# A nanobody against Christiangramia dihydroorotase

The target was dihydroorotase from Christiangramia, possibly a single domain of it: MKKFCFVSMLLIFFISFSANAQNSFNDIKVGETLIIQDSEQYQYSHIDFPRPNFIIKTGGIADYKKLVGTRVVVTRIETEGEETRVSLKRKDGKKFFGSFALVSANLEKAITSGELKR

The starting nanobody, numbered sequentially along its chain, was: QVQLQESGGGLVQAGGSLRLSCAVSGSGYYIRTLDWYRQAPGKQRELVASLFSSGQIIYADSVKGRFTITRDNAKNTVYLQMNSLKPEDTAVYYCHANAKSYRDYSREYDYWGQGTQVTVSS

The structures and binding outcomes here were all computed, and none rests on a laboratory measurement.

## CDR3 and the target's glutamates

We began with Tyr102 to Arg in the nanobody's CDR3, where the tyrosine rested against the target's Glu83. This mutant was predicted to bind better. The arginine formed salt bridges with target Glu80 and Glu83, and the binder's Lys100 gained one with target Asp48. A long, positive side chain probably suited these acidic strand residues better than a neutral ring did. Arg102 was carried forward in the parent sequence, our best design so far.

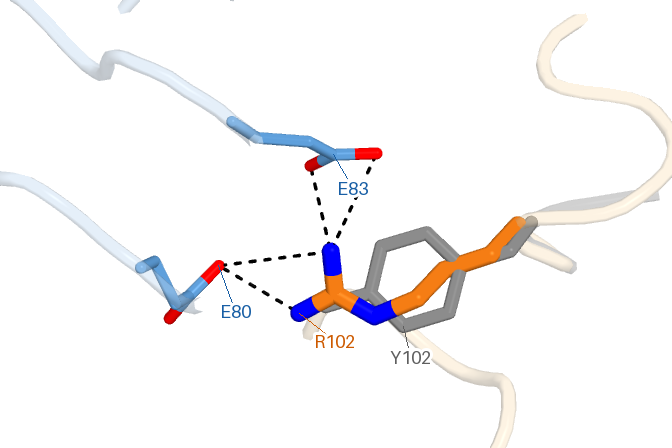
Tyr102 to Arg beside target Glu80 and Glu83, with the old side chain in gray, the new one in orange and target residues in blue. Throughout, dashed lines are the polar contacts of just the one model drawn; only those that persist from model to model count as bonds in the text.

## Around target Asp48, Arg51 and Phe54

Next came Arg32 to Tyr in CDR1. The arginine made a salt bridge with target Asp48 and a hydrogen bond to the backbone of Phe49, although it also lay near the like charge of target Arg51. Predicted binding was weaker, so Arg32 stayed. Tyrosine still lay against Asp48 but made neither polar interaction, and the binder's Ser50 and Lys100 lost contacts too. The arginine's bonds apparently outweighed any repulsion from Arg51.

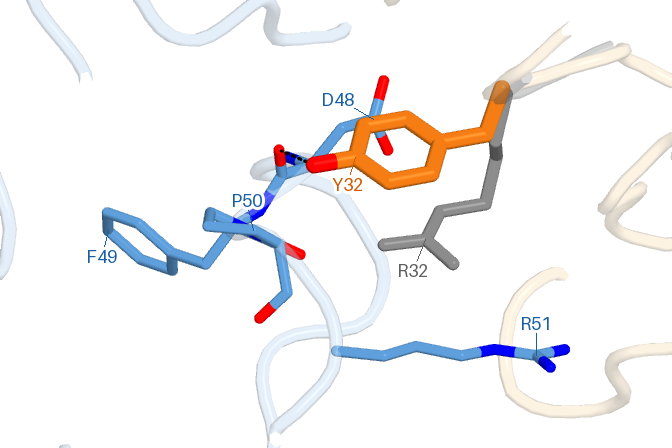
Arg32 to Tyr with target Asp48, Phe49, Pro50 and Arg51.

In CDR2, Ser50 sat against Phe54 on a target helix, and the substitution was Ser50 to Leu. The predicted effect was negative, and the serine was kept. Leucine touched the same ring and found no new partner, while the binder's Lys100 lost its hydrogen bond to the backbone of target Tyr44. A greasy side chain beside an aromatic ring sounds attractive, but its bulk may have shifted the fit.

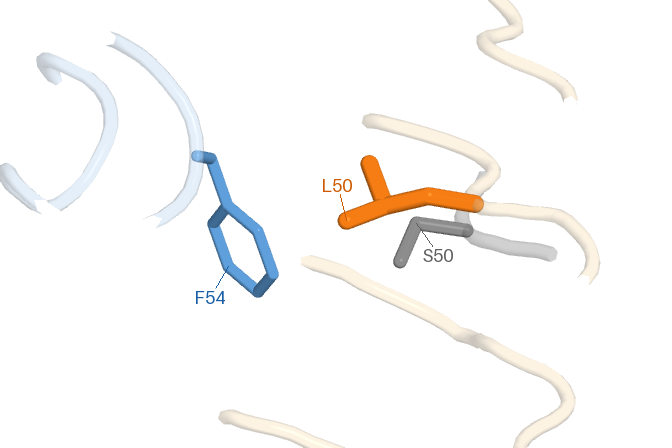
Ser50 to Leu beside target Phe54.

## The tyrosines of CDR1 and CDR3

One mutant combined Tyr30 to Leu with Tyr105 to Ser. In CDR1, Tyr30 touched target Glu80 and hydrogen-bonded to Arg85 and Ser104. In CDR3, Tyr105 lay against target Ser45, His46 and Lys109 and hydrogen-bonded to Glu83. The pair was expected to be a much weaker binder and was dropped. Leu30 retained only contact with Arg85, and Ser105 made just a hydrogen bond to His46. Losing broad rings with hydroxyl tips plausibly cost both packing and polar bonds, though we could not divide the loss between them.

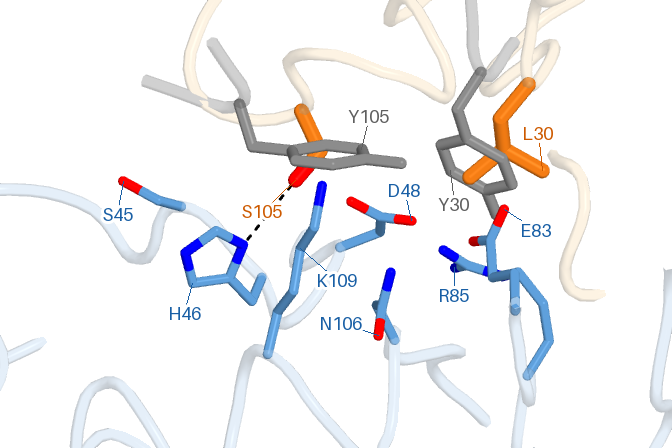
Tyr30 to Leu and Tyr105 to Ser, with target residues including His46, Glu83, Arg85 and Lys109.

## CDR3 along the target loop from Tyr44 to Arg51

The binder's Asp110 formed a salt bridge with target Arg51. With Asp110 to Gln, predicted binding became far weaker. Glutamine only grazed the arginine. An amide can make hydrogen bonds but offers no negative charge, which was probably what mattered here. The parent sequence kept Asp110.

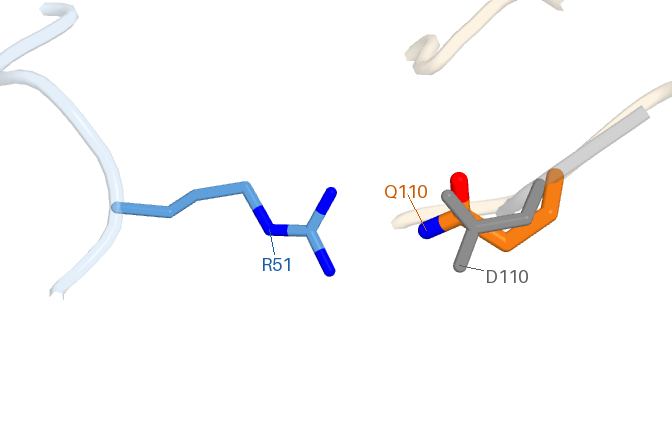
Asp110 to Gln beside target Arg51.

Lys100 to Val replaced a binder side chain that hydrogen-bonded to the backbone of target Tyr44 and Ser45 and paired with Asp48. Predicted binding was essentially unchanged, and the lysine stayed. Valine made no lasting contact, but its neighbours adjusted. The binder's Arg32 traded its backbone bond with target Phe49 for one with Ser45 and moved away from Arg51, while binder Ser53 and Gln56 gained hydrogen bonds to target Asp48 and Ser99, respectively. These shifts may have made up for the loss.

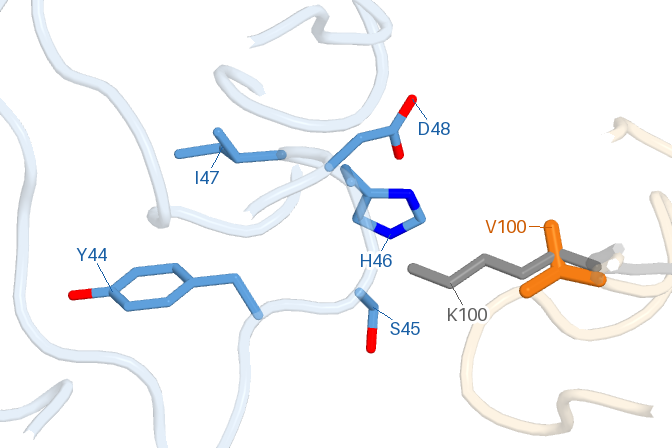
Lys100 to Val along target residues Tyr44 to Asp48.

What about Asn98 to Asp, at a CDR3 position that only brushed target Arg51? This mutant was predicted to bind much worse and was set aside. The aspartate did form a salt bridge with Arg51, but the binder's Arg32 lost both its salt bridge to target Asp48 and its bond to the Phe49 backbone. The added charge may have disturbed the network around Arg32. A new salt bridge has to be weighed against what it displaces.

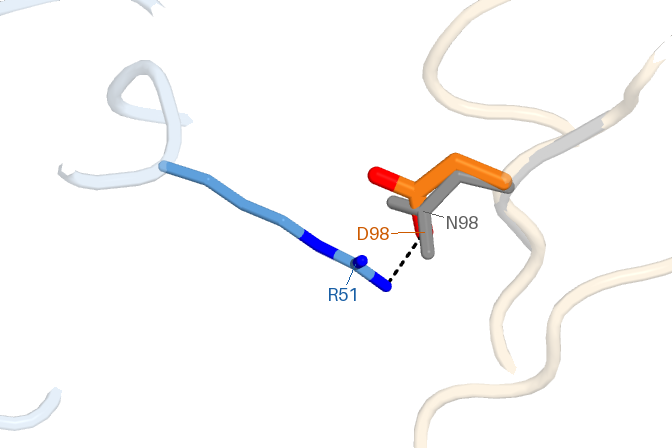
Asn98 to Asp beside target Arg51.

Lys100 to Tyr and Tyr105 to Trp were then made together. The lysine bonded to target Tyr44, Ser45 and Asp48, while the tyrosine touched target Ser45, His46, Glu83 and Lys109. The predicted effect was strongly negative, and neither was kept. The mutant could not be placed reliably on the target, so there were no contacts to interpret. Crowding by the bulkier side chains was one possibility.

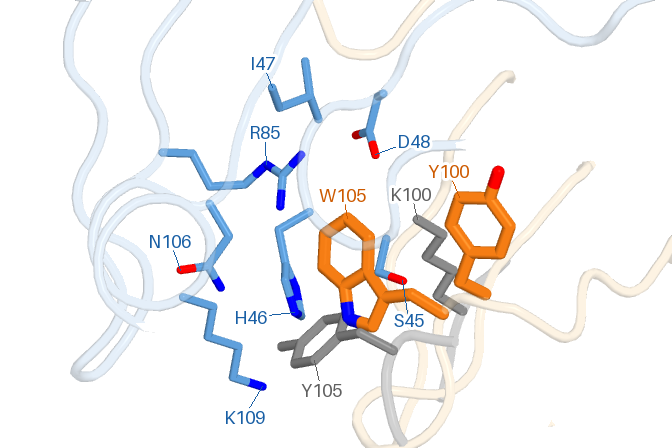
Lys100 to Tyr and Tyr105 to Trp, with target residues including Ser45, His46, Asp48 and Lys109.

## CDR1 and CDR2 across the target's helix and strands

Thr33, in CDR1, had no consistent contact with the target. The substitution Thr33 to Gln gave stronger predicted binding. Glutamine reached target Phe54, while the binder's Ser50 largely lost touch with that ring. The longer, flexible side chain probably covered a surface that threonine was too short to reach. Gln33 joined Arg102 in the parent sequence.

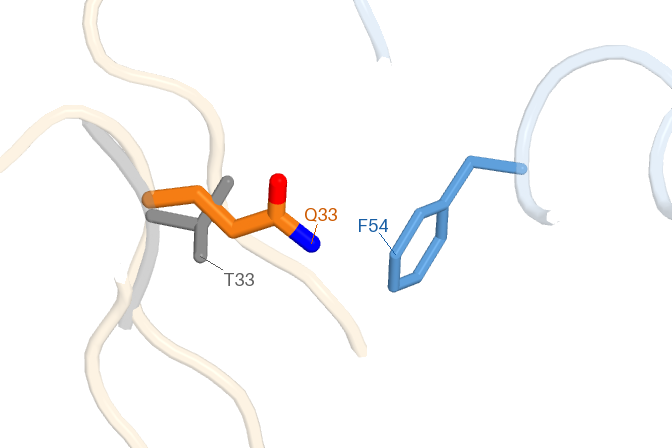
Thr33 to Gln beside target Phe54.

In CDR2, Ser54 to His was paired with Gly55 to Ser. The serine hydrogen-bonded to the backbone of target Leu102 and lay against Leu102, Val103 and Ser104, whereas the glycine had no regular partner. This mutant was predicted to bind far worse and was discarded. His54 only skimmed target Glu80, and Ser55 scarcely met Leu102. Histidine may have been too large, or the loop may have needed glycine's backbone freedom; the pair could not tell us which.

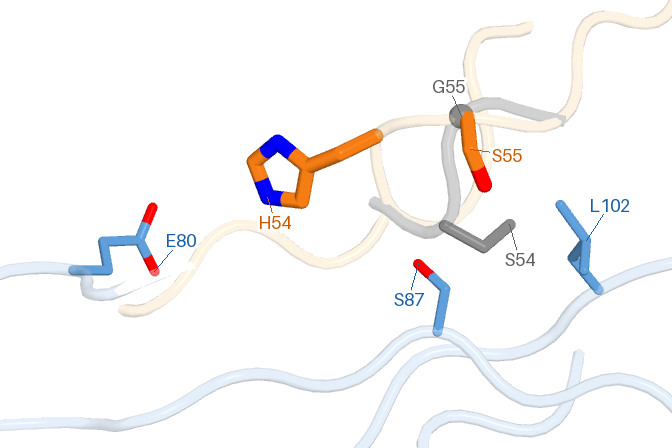
Ser54 to His and Gly55 to Ser with target Glu80, Ser87 and Leu102, the old binder laid onto the new pose.

Another mutant joined Tyr30 to Arg with Ser54 to Tyr. The binder's Tyr30 hydrogen-bonded to target Arg85 and Ser104, and its Ser54 sat on the stretch from target Leu102 to Ser104. Predicted binding was much weaker, leaving the parent sequence as it was. Arg30 gained a salt bridge with target Asp48 but lay against the like charge of Arg85. Tyr54 kept the packing without the backbone hydrogen bond, and the binder's Phe52 and Tyr105 lost contacts. Repulsion, bulk or both could have been responsible.

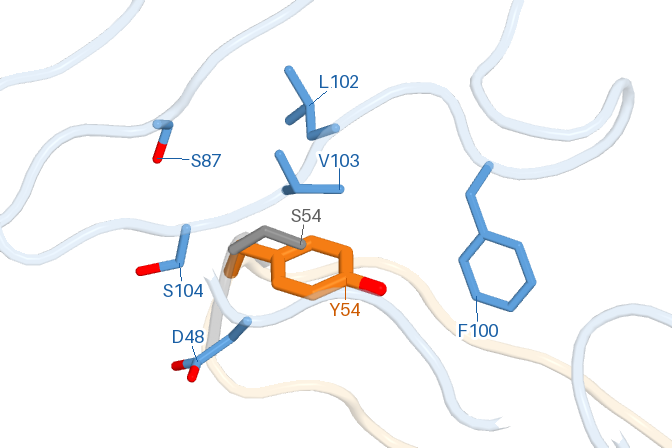
Ser54 to Tyr, with target residues including Leu102, Val103 and Ser104.

The binder's Phe52 nestled among target Pro50, Phe54 and Phe100. With Phe52 to Lys, we had what was expected to be a far weaker binder, and the phenylalanine stayed. No trustworthy binding pose emerged. Most likely, a charged, flexible chain could not replace an aromatic ring in this hydrophobic cluster.

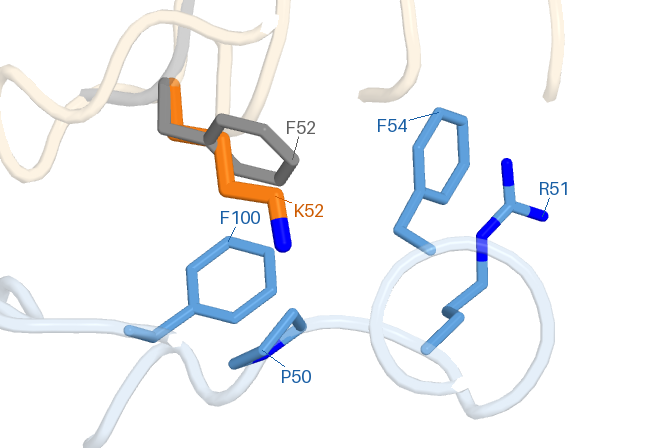
Phe52 to Lys, laid onto the earlier design's pose, with target Pro50, Arg51, Phe54 and Phe100.

Tyr30 to Gln was tried alone, again replacing the binder ring that bonded to target Arg85 and Ser104. The predicted effect was about neutral, and Tyr30 was retained. Glutamine kept contact with Arg85 but lost the hydrogen bonds. The binder's Ser53 gained a bond to target Asp48, while its Lys100 lost the salt bridge there. So the tyrosine appeared replaceable, hinting that the earlier Leu30 and Ser105 mutant suffered more from position 105, although leucine was never tested alone.

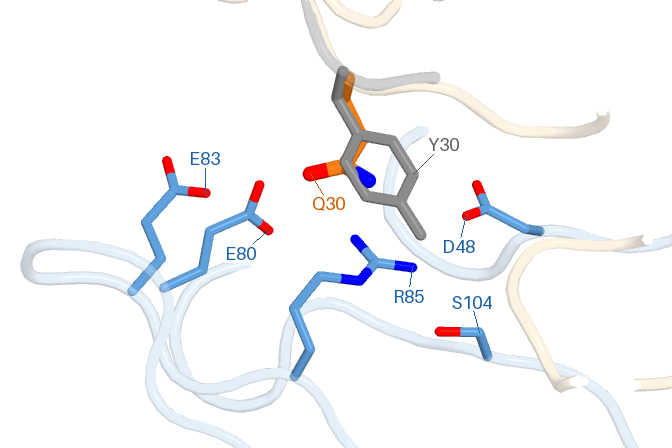
Tyr30 to Gln with target Asp48, Glu80, Glu83, Arg85 and Ser104.

## Back around target Asp48, Arg51 and Phe54

Ser50 to Arg came together with Asp110 to Thr. By now the binder's Ser50 only just reached target Phe54, while Asp110 still paired with target Arg51. Predicted binding fell sharply, and both were rejected. The complex had no dependable pose. Removing the acid and enlarging position 50 each echoed an earlier unfavorable substitution, so either or both might have contributed.

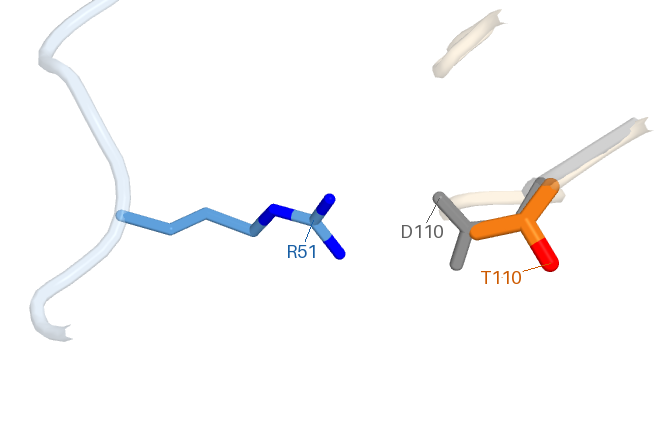
Asp110 to Thr, laid onto the earlier design's pose, beside target Arg51.

Ser53 to Ala removed a hydroxyl from a CDR2 residue that lightly touched target Asp48 and Ser104. The mutant was predicted to bind about as well as the parent sequence, which we kept. Alanine made only glancing contact with target Arg76 and Ser104, suggesting that the hydroxyl had contributed little in this setting.

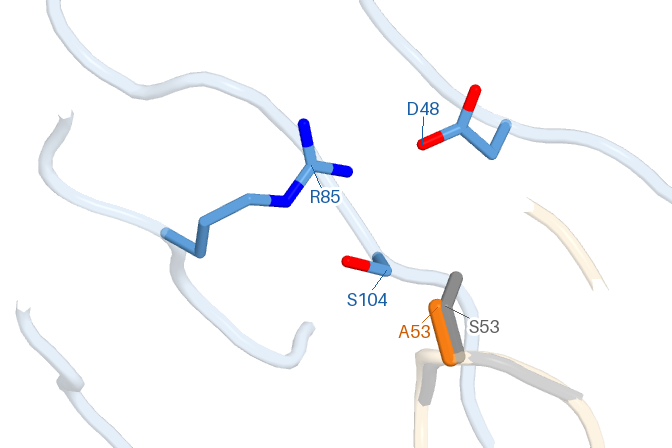
Ser53 to Ala with target Asp48, Arg85 and Ser104.

## CDR2 and CDR1 between target Leu102 and Phe54

Ser54 to Gly removed the binder side chain lying along target Leu102, Val103 and Ser104, at a position that also bonded to the Leu102 backbone. There was little change in predicted binding, and Ser54 stayed. Glycine only brushed those residues and target Ser87. The serine's contacts thus seemed dispensable, so their loss alone probably did not explain the mutants containing histidine or tyrosine here.

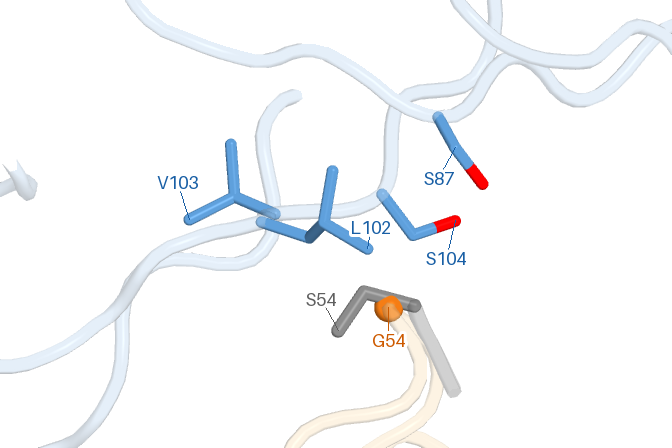
Ser54 to Gly with target Ser87, Leu102, Val103 and Ser104.

We returned to the binder's Gln33, which rested on target Phe54, for Gln33 to Trp. This mutant was predicted to bind worse, so glutamine remained. Tryptophan touched both Phe54 and Arg51, but other binder contacts disappeared: Arg32 with the target's Phe49 backbone, Phe52 with Pro50, and Lys100 with Asp48. The position seemed to reward reach, yet a large, rigid ring may have pushed its neighbours out of place.

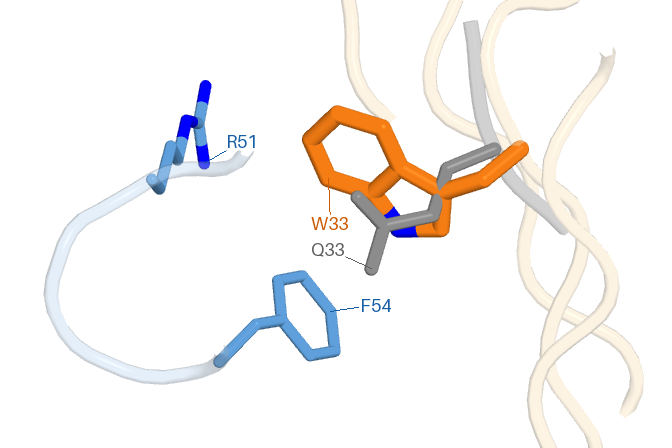
Gln33 to Trp with target Arg51 and Phe54.

## Binder positions 57 and 100

Ile57 to Thr in CDR2 was combined with Lys100 to Arg in CDR3. The isoleucine had no stable target contact, while the lysine bonded to the backbone of target Tyr44 and Ser45 and paired with Asp48. The predicted effect was positive, and both entered the parent sequence. Thr57 also stayed clear of the target. Arg100 kept the Tyr44 bond and lay against Ser45, without the salt bridge. The binder's Tyr30 and Ser53 gained contacts with target Asp48, while Tyr30 lost its bond to target Ser104 and binder Tyr105 lost touch with Ser45. These mixed changes did not clearly explain the gain, and neither substitution could be credited alone.

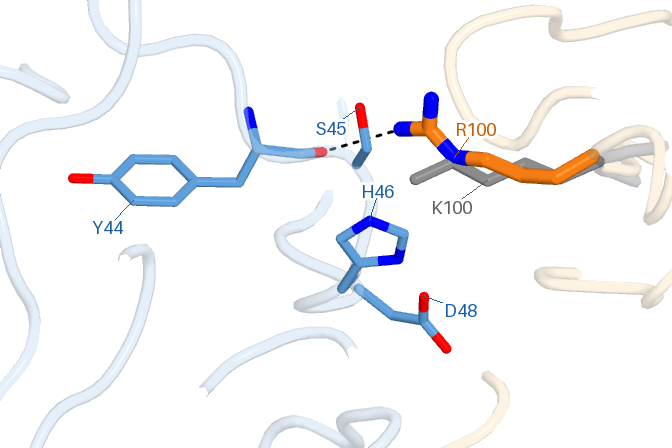
Lys100 to Arg with target Tyr44, Ser45, His46 and Asp48.

## The whole interface

The best design carried Thr33 to Gln, Ile57 to Thr, Lys100 to Arg and Tyr102 to Arg. It was predicted to bind far better than the starting nanobody, with a confidently modelled interface.

Its sequence was: QVQLQESGGGLVQAGGSLRLSCAVSGSGYYIRQLDWYRQAPGKQRELVASLFSSGQTIYADSVKGRFTITRDNAKNTVYLQMNSLKPEDTAVYYCHANARSRRDYSREYDYWGQGTQVTVSS

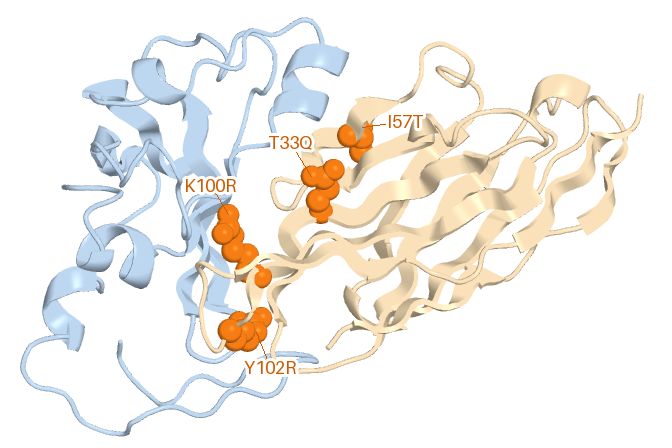
The whole final complex, with the target in pale blue, the binder in pale orange and side chains that differ from the start as orange spheres.

So what did this target want? The predictions favored an aromatic ring at binder position 52, against target Pro50, Phe54 and Phe100, with a slender Gln33 also reaching Phe54. The binder's Leu47 and Ile58 completed that patch and Gln56 bonded to nearby target backbone, though none of those was varied. Around it, the predictions favored matched charges: binder Arg32 for target Asp48, Asp110 for Arg51, and Arg102 for Glu83. Binder Tyr105 looked worth keeping, although it was only changed in pairs, and Arg100 was favored in combination with Thr57. Binder position 30 tolerated glutamine, 53 alanine, 54 glycine and 100 valine.

The predictions argued against lysine at binder position 52, removing the charge at 32 or 110, adding an acid at 98, enlarging Ser50, or placing tryptophan at 33. Large rings at binder position 54 fared badly too, though only in paired substitutions. Above all, they disfavored a new contact that came at the expense of the network around Arg32.